The target was a Domain of unknown function DB domain-containing protein from Rhabditida.

Target sequence: MACCEDRHLPDSCLSKCTYRTYTREALQAMYFRTDKCPMQAAADIQFCAAQGRDHRDCCARNGVTTTLAGNKCLTFCDQRPGNITQLDFSYLSCYERFDNMKQCFWSAVNAEHGRLPPRRFGSF

Starting minibinder sequence: SMSPEDRRIMRELREYIRLLRRVARTTRDPEARKEALRVAWYLMITLEAFEEIFRRMRERGGLSPRDLAWLALARALFYAYKRAFERFVEEFLN

Folding the sequences together gives this model.
């Protein structure tokens, strides 16, 4: 949760800052505005989910490039500071591999924390 | 100017989105609701891409080679997600 709070996301977005609640369905609800978290916050949520790190190697191994957009989808997996990702429709098919990306982000958290139960460290 | 194919695609996109949003509002099946909203999401982004491309054409008086590449991509996305729409209809509306 610290990352999302430090980026000053609205309270409506903080509920999405866990690996359980940051889902394709949440992004969809943000897009349709049936969720109060604005879609513009998605970039910050993604940055926090990825711990501001480069996960491209894991994502490539985990099939993230097997979409119509191909290698372009690895951009979602490189969340290092200073990497400006402008989301346009050319990335649309990448959302078909959203769970594959998230698996890589979560796997990195587990590796750092010695395989602690996900519940305690599911927030970002 | 917008081609007859692109006008047809945008018309179909709007029709599919309208149907999927209606299903999502009225269905008692939570899986149908979830899938209808998912497919509608992809179709709406695809429609927005067409709308943006043709807005740029109107503002600049034509389409650049980059715009034409974006249009080709938008058409590819339409046909991919039209297949998703057709699968939805077969699975949930028969």
């Amino acid at each position: 949760m610290a990352c999302c709070e430090d980026r000053h996301l609205p309270d409506s977005c903080l509920s999405k800052c866990t690996y359980r609640t940051y889902t394709r369905e949440a992004l969809q609800a943000m897009y349709f505005r049936t969720d109060k978290c604005p879609m513009q916050a998605a970039a910050d949520i993604q940055f926090c989910a990825a711990q501001g790190r480069d996960h491209r190697d894991c994502c490539a191994r985990n099939g993230v490039t097997t979409t119509l957009a191909g290698n372009k989808c690895l951009t979602f997996c490189d969340q290092r500071p200073g990497n400006i990702t402008q989301l346009d429709f050319s990335y649309l098919s990448c959302y078909e591999r959203f769970d594959n990306m998230k698996q890589c982000f979560w796997s990195a958290v587990n590796a750092e924390h010695g395989r602690l139960p996900p519940r305690r460290f599911g927030s970002f | 100017s917008m081609s007859p194919e692109d006008r047809r695609i945008m018309r179909e996109l709007r029709e599919y989105i309208r149907l999927l949003r209606r299903v999502a509002r009225t269905t008692r099946d939570p899986e149908a609701r979830k899938e209808a909203l998912r497919v509608a999401w992809y179709l709406m982004i695809t429609l927005e891409a067409f709308e943006e491309i043709f807005r740029r054409m109107r503002e600049r008086g034509g389409l650049s080679p980059r715009d034409l590449a974006w249009l080709a991509l938008a058409r590819a996305l339409f046909y991919a997600y039209k297949r998703a729409f057709e699968r939805f209809v077969e699975e949930f509306l028969n």

All structures and outcomes described here were predicted by computation rather than measured, and real binding may differ.

The first mutant, M44→N + W70→H + A74→V, gave a large predicted loss and was discarded. In the starting binder, M44 on helix 2 lay against target Y31 and F32, while W70 and A74 on helix 3 met target F89. The mutant could not be placed reliably. Poorer hydrophobic cover of these aromatic rings was a plausible cause, although no single change could be blamed.

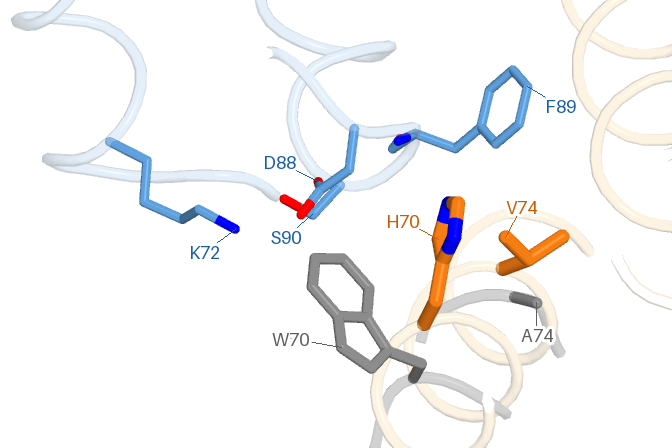
W70→H and A74→V near target D88, F89 and S90, with old side chains in gray, new ones in orange and target residues in blue. The close-ups each come from a single predicted structure, whose polar contacts are dashed; some don't hold up in repeat predictions, and the text doesn't count them.

With L37→F + L73→I, predicted binding was improved, and this became the best design so far. Binder position 37 still only grazed target Q28 and F32, and position 73 still rested on target F89 and S90. Binder I53 newly reached F89, suggesting a subtle repacking around that ring.

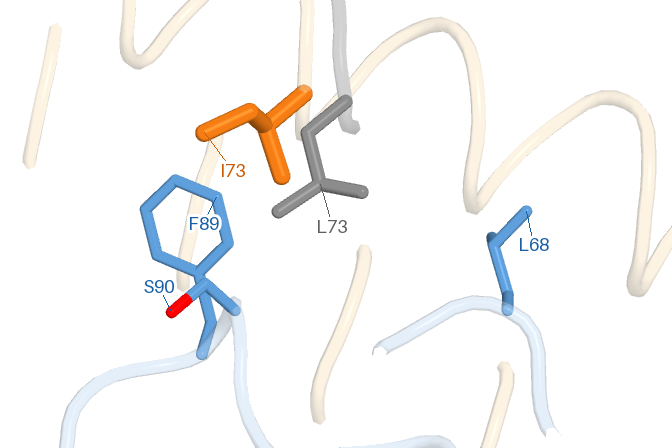
L73→I beside target L68, F89 and S90.

E48→L was predicted to be strongly deleterious and was rejected. The glutamate had touched target Y31 and hydrogen-bonded to it; with leucine, no dependable complex emerged. A purely nonpolar side chain may have been a poor neighbor for the tyrosine hydroxyl.

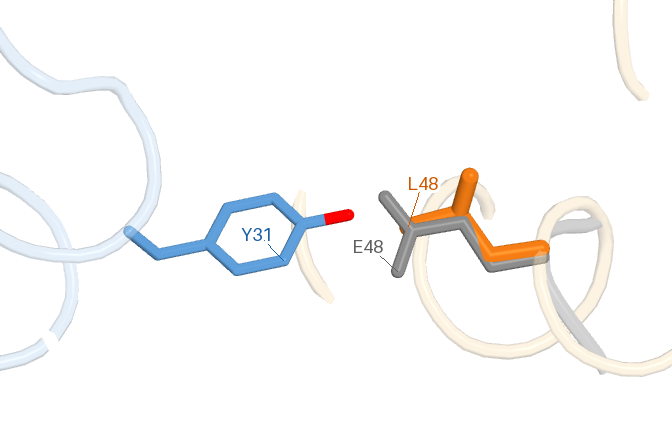
E48→L beside target Y31, with the mutant laid onto the earlier design's pose.

The modelled interaction got weaker with L77→I, so leucine stayed. Isoleucine kept the contact with target F89 but exchanged target L92 for L68, and binder I53 lost its hold on F89. Branching closer to the backbone may have fitted this hydrophobic patch less well.

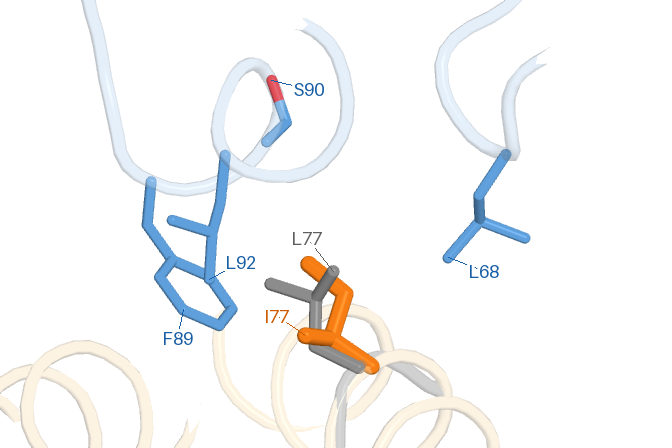
L77→I among target L68, F89, S90 and L92.

R38→L + T46→I + Y81→A brought a large predicted loss and was set aside. Binder R38 and T46 had been marginal to the interface, whereas Y81 had lain against target L92 and E96 and hydrogen-bonded to the latter. Removal of the tyrosine was the likeliest cause, but it was not tested alone, and the mutant's placement was uncertain.

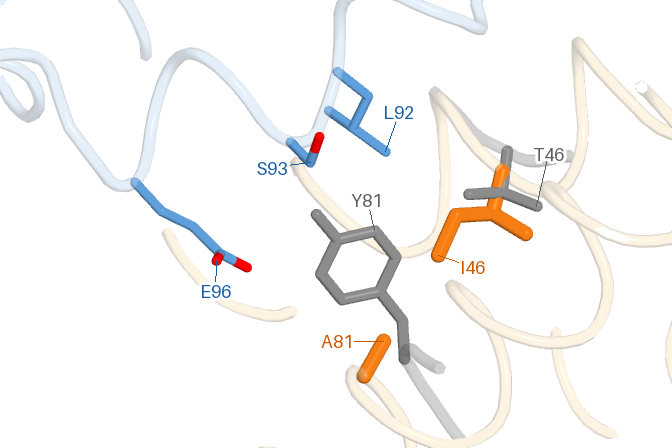
Y81→A and T46→I near target L92, S93 and E96.

A80→H produced a large predicted gain and was carried forward. The alanine, on helix 3, had scarcely reached target L68. Histidine settled against that leucine and formed a hydrogen bond to target E96. Its ring, offering both a flat surface and polar nitrogens, appeared well suited to a site between a hydrophobic residue and a carboxylate.

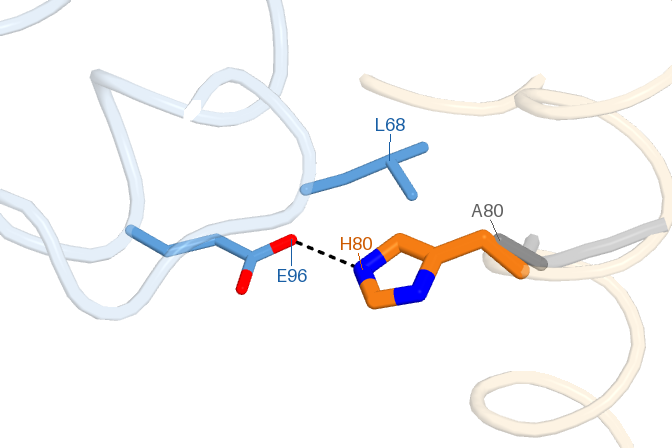
A80→H with target L68 and E96.

M57→A + A72→R + L77→Y was predicted to be beneficial, and all three changes were kept. Binder positions 57 and 72 had no consistent contact with the target before or after. Y77 retained the leucine's contacts with target F89 and L92, added L68, S90 and S93, and hydrogen-bonded to the backbone of both serines and the side chain of S93. Binder I45 and T46 also came against target F89 as I53 left it. The tyrosine probably contributed, though its effect was not isolated.

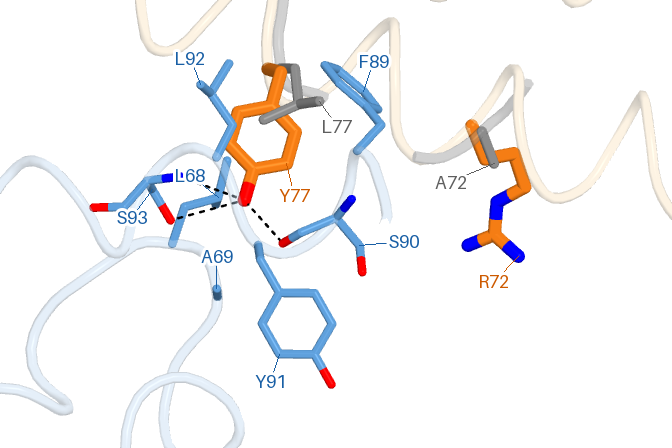
L77→Y and A72→R, shown with target L68, F89, S90, L92 and S93.

Predicted binding was sharply reduced by Y81→H, which was not retained. The shorter histidine hardly reached target L92 and E96, and the hydrogen bond to E96 disappeared. Binder Y77 also lost its hydrogen bonds to target S93, suggesting that the two tyrosines, one helical turn apart, worked as a unit.

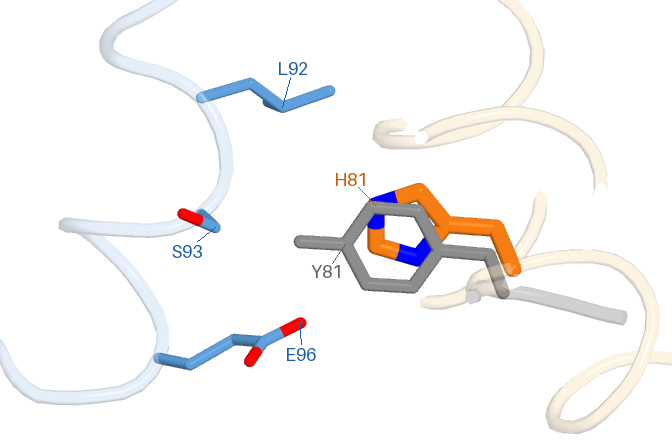
Y81→H near target L92, S93 and E96.

I73→Y + A76→V was predicted to be harmful and was dropped. The tyrosine met the same target residues as the isoleucine, F89 and S90, and valine, like alanine, only brushed target L68. A close approach between binder R38 and the like-charged target R24 disappeared. These contacts did not explain the loss.

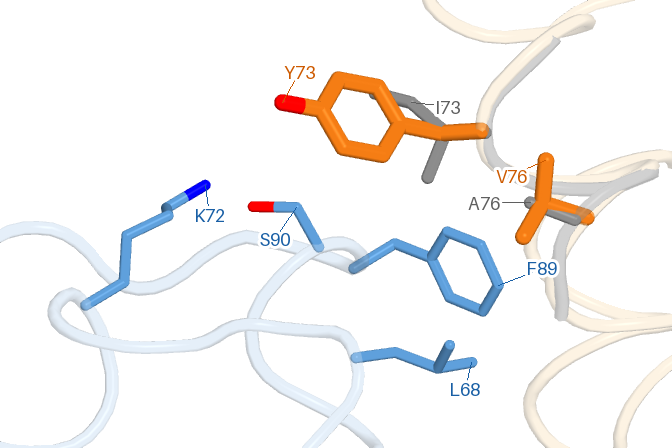
I73→Y and A76→V near target L68, K72, F89 and S90.

Y42→F + E48→K left predicted binding essentially unchanged, and the best design so far stood. Phenylalanine gave up a hydrogen bond to the backbone of target E96, but stayed against L92 and E96 and added Y95. Lysine lost the hydrogen bond to target Y31. Unless the changes offset each other, neither bond was essential, so the earlier result with leucine at binder position 48 probably reflected more than a missing bond.

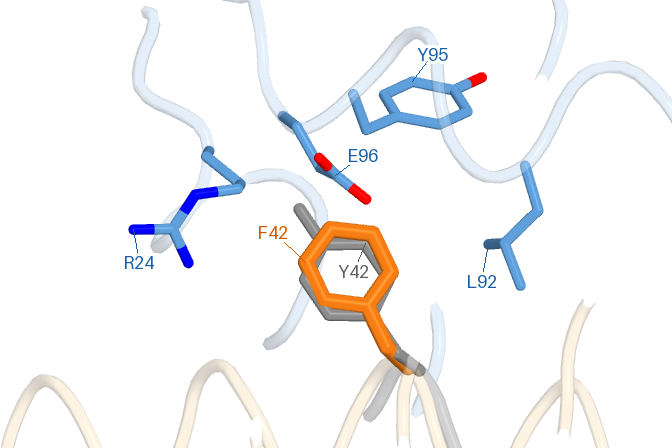
Y42→F among target R24, L92, Y95 and E96.

A predicted loss followed W41→L + T46→V, and neither change was adopted. Leucine preserved the tryptophan's contacts with target Q28, Y31, F32 and Y95 but no longer reached R24. Valine touched target F89 as threonine had. The smaller surface at binder position 41 may have mattered, even though binder Y42 gained contact with target Y95.

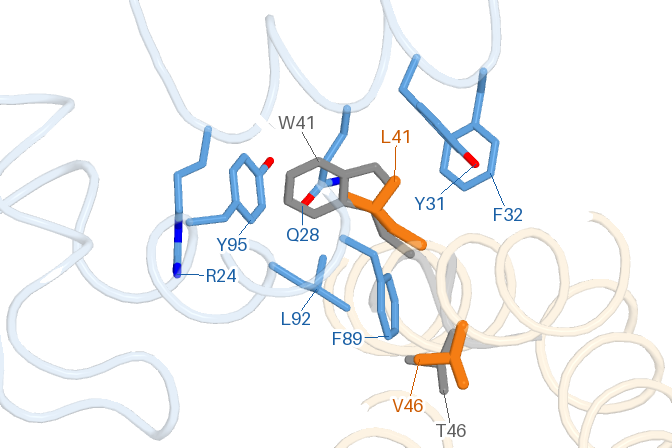
W41→L and T46→V with target R24, Q28, Y31, F32, F89 and Y95.

With W41→F + T46→I + Y77→H, the modelled interaction got weaker, and the mutant was discarded. Phenylalanine also fell short of target R24, and binder position 46 shifted from target F89 to L92. Histidine remained against target L68, F89 and L92 but lost the tyrosine's hydrogen bonds to S90 and S93. Shortening either aromatic residue could have accounted for the result.

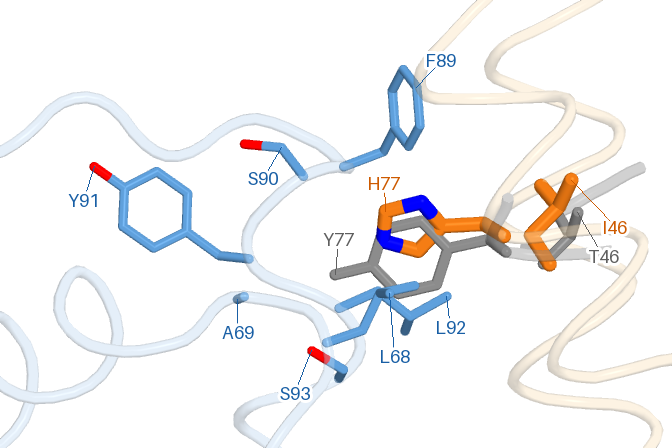
Y77→H and T46→I near target L68, F89, S90, L92 and S93.

H80→L + Y81→R was predicted to be very harmful and went no further. Both original residues had hydrogen-bonded to target E96, and without them the binder found no well-defined position. Leucine had no side-chain donor to offer, and arginine's complementary charge apparently could not make up for the two rings.

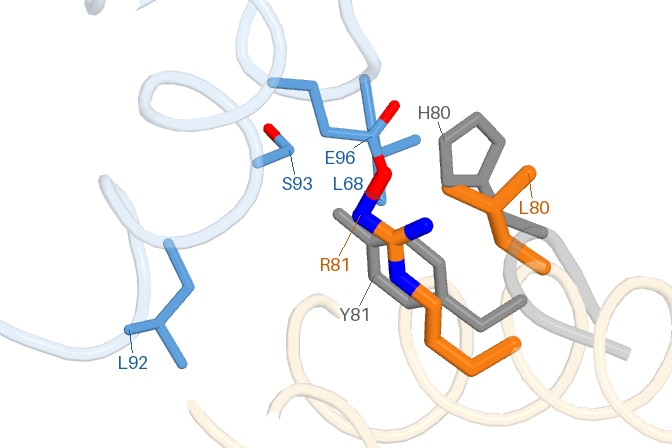
Y81→R and H80→L beside target L68, L92, S93 and E96.

For R38→H + M44→L + Y81→I, predicted binding was greatly reduced, leaving the best design so far in place. Binder R38 had touched target R24, M44 had touched target F32, and Y81 had spanned target L92 and E96. The new complex was too uncertain to interpret, but the loss matched that of the other mutants lacking Y81.

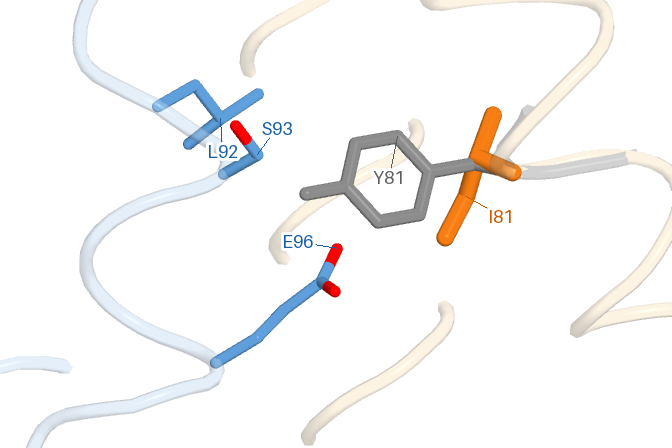
Y81→I near target L92, S93 and E96, with the mutant laid onto the earlier design's pose.

K34→Q + R38→A was predicted to be roughly neutral and was not carried forward. Glutamine replaced the salt bridge to target E25 with a hydrogen bond. Alanine removed both the contact with target R24 and the pairing of positive charges there, and only grazed target Q28. Either these interactions counted for little, or lost attraction balanced relieved repulsion.

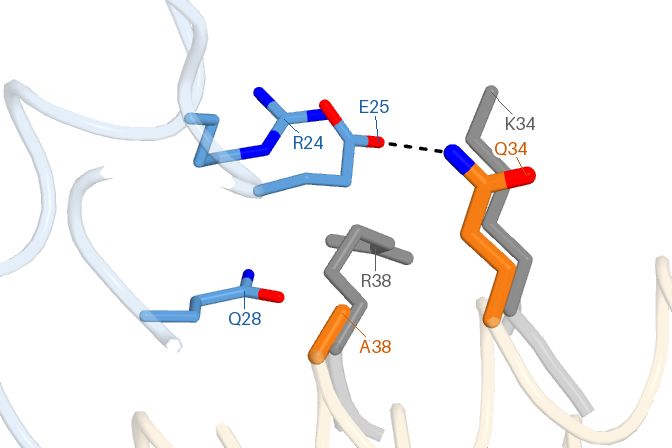
R38→A and K34→Q with target R24, E25 and Q28.

T46→Y + E48→W + Y77→H gave a predicted loss and was rejected. The binder sat differently on the target. Its position 46 left target F89 and hydrogen-bonded to E96, while its W48 met target Y31, M39, L92 and Y95, with a backbone hydrogen bond to Y31. Binder H77 kept only target L68. The new contacts seemingly did not repay those given up.

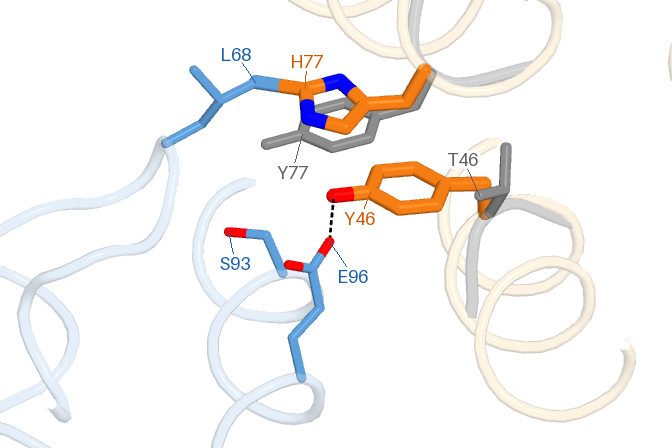
Y77→H and T46→Y near target L68, S93 and E96, with the old binder laid onto the new pose.

The modelled interaction got much weaker with Y42→H, so tyrosine remained. Histidine still touched target L92 but lost both the contact with E96 and the hydrogen bond to its backbone. Because phenylalanine had been tolerated alongside E48→K without that bond, the larger, more hydrophobic ring probably mattered more than the hydroxyl.

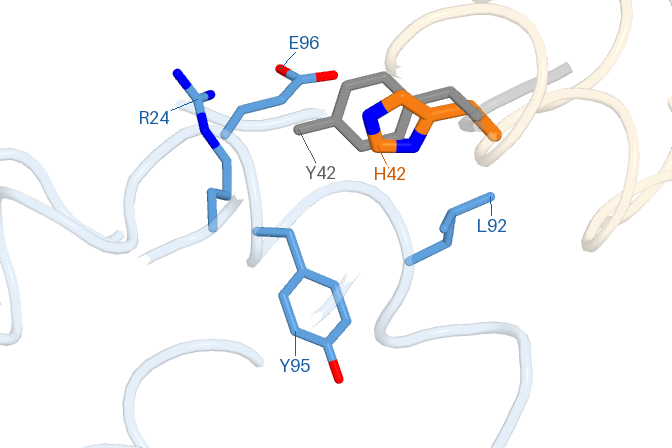
Y42→H among target R24, L92, Y95 and E96.

The best design overall carried L37→F + M57→A + A72→R + L73→I + L77→Y + A80→H. Its predicted binding was greatly improved over the start, and its interface was modelled with confidence.

Final sequence: SMSPEDRRIMRELREYIRLLRRVARTTRDPEARKEAFRVAWYLMITLEAFEEIFRRARERGGLSPRDLAWLRIARAYFYHYKRAFERFVEEFLN

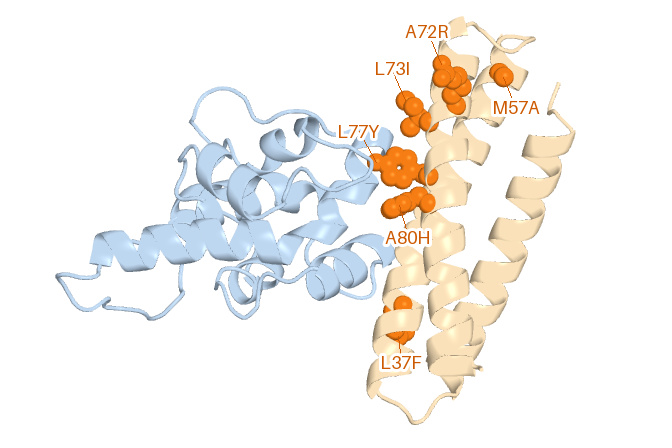
The whole final complex, with the target in pale blue, the binder in pale orange and side chains that differ from the start as orange spheres.

The predictions favored a binder that covered the target's hydrophobic residues with two helices and reached nearby polar groups from aromatic side chains. On helix 3, this meant tyrosine at 77 to span target L68, F89 and L92 and bond to S90 and S93, histidine at 80 between target L68 and E96, and tyrosine at 81 against target L92 and E96. Binder W70, I73 and A74 supplied nonpolar cover for target F89. On helix 2, the preference was for tryptophan at 41, across target R24, Q28, Y31, F32 and Y95, and for tyrosine or phenylalanine at 42. Binder position 48 accepted a long charged side chain of either sign in the combinations tried, and positions 34 and 38 tolerated losing their charges together.

The predictions argued against replacing binder Y81 and against histidine at 42, leucine at 48 or isoleucine at 77. Less certainly, because the changes came in groups, they also disfavored smaller residues at 41, histidine at 77 and more polar replacements for binder M44 and W70.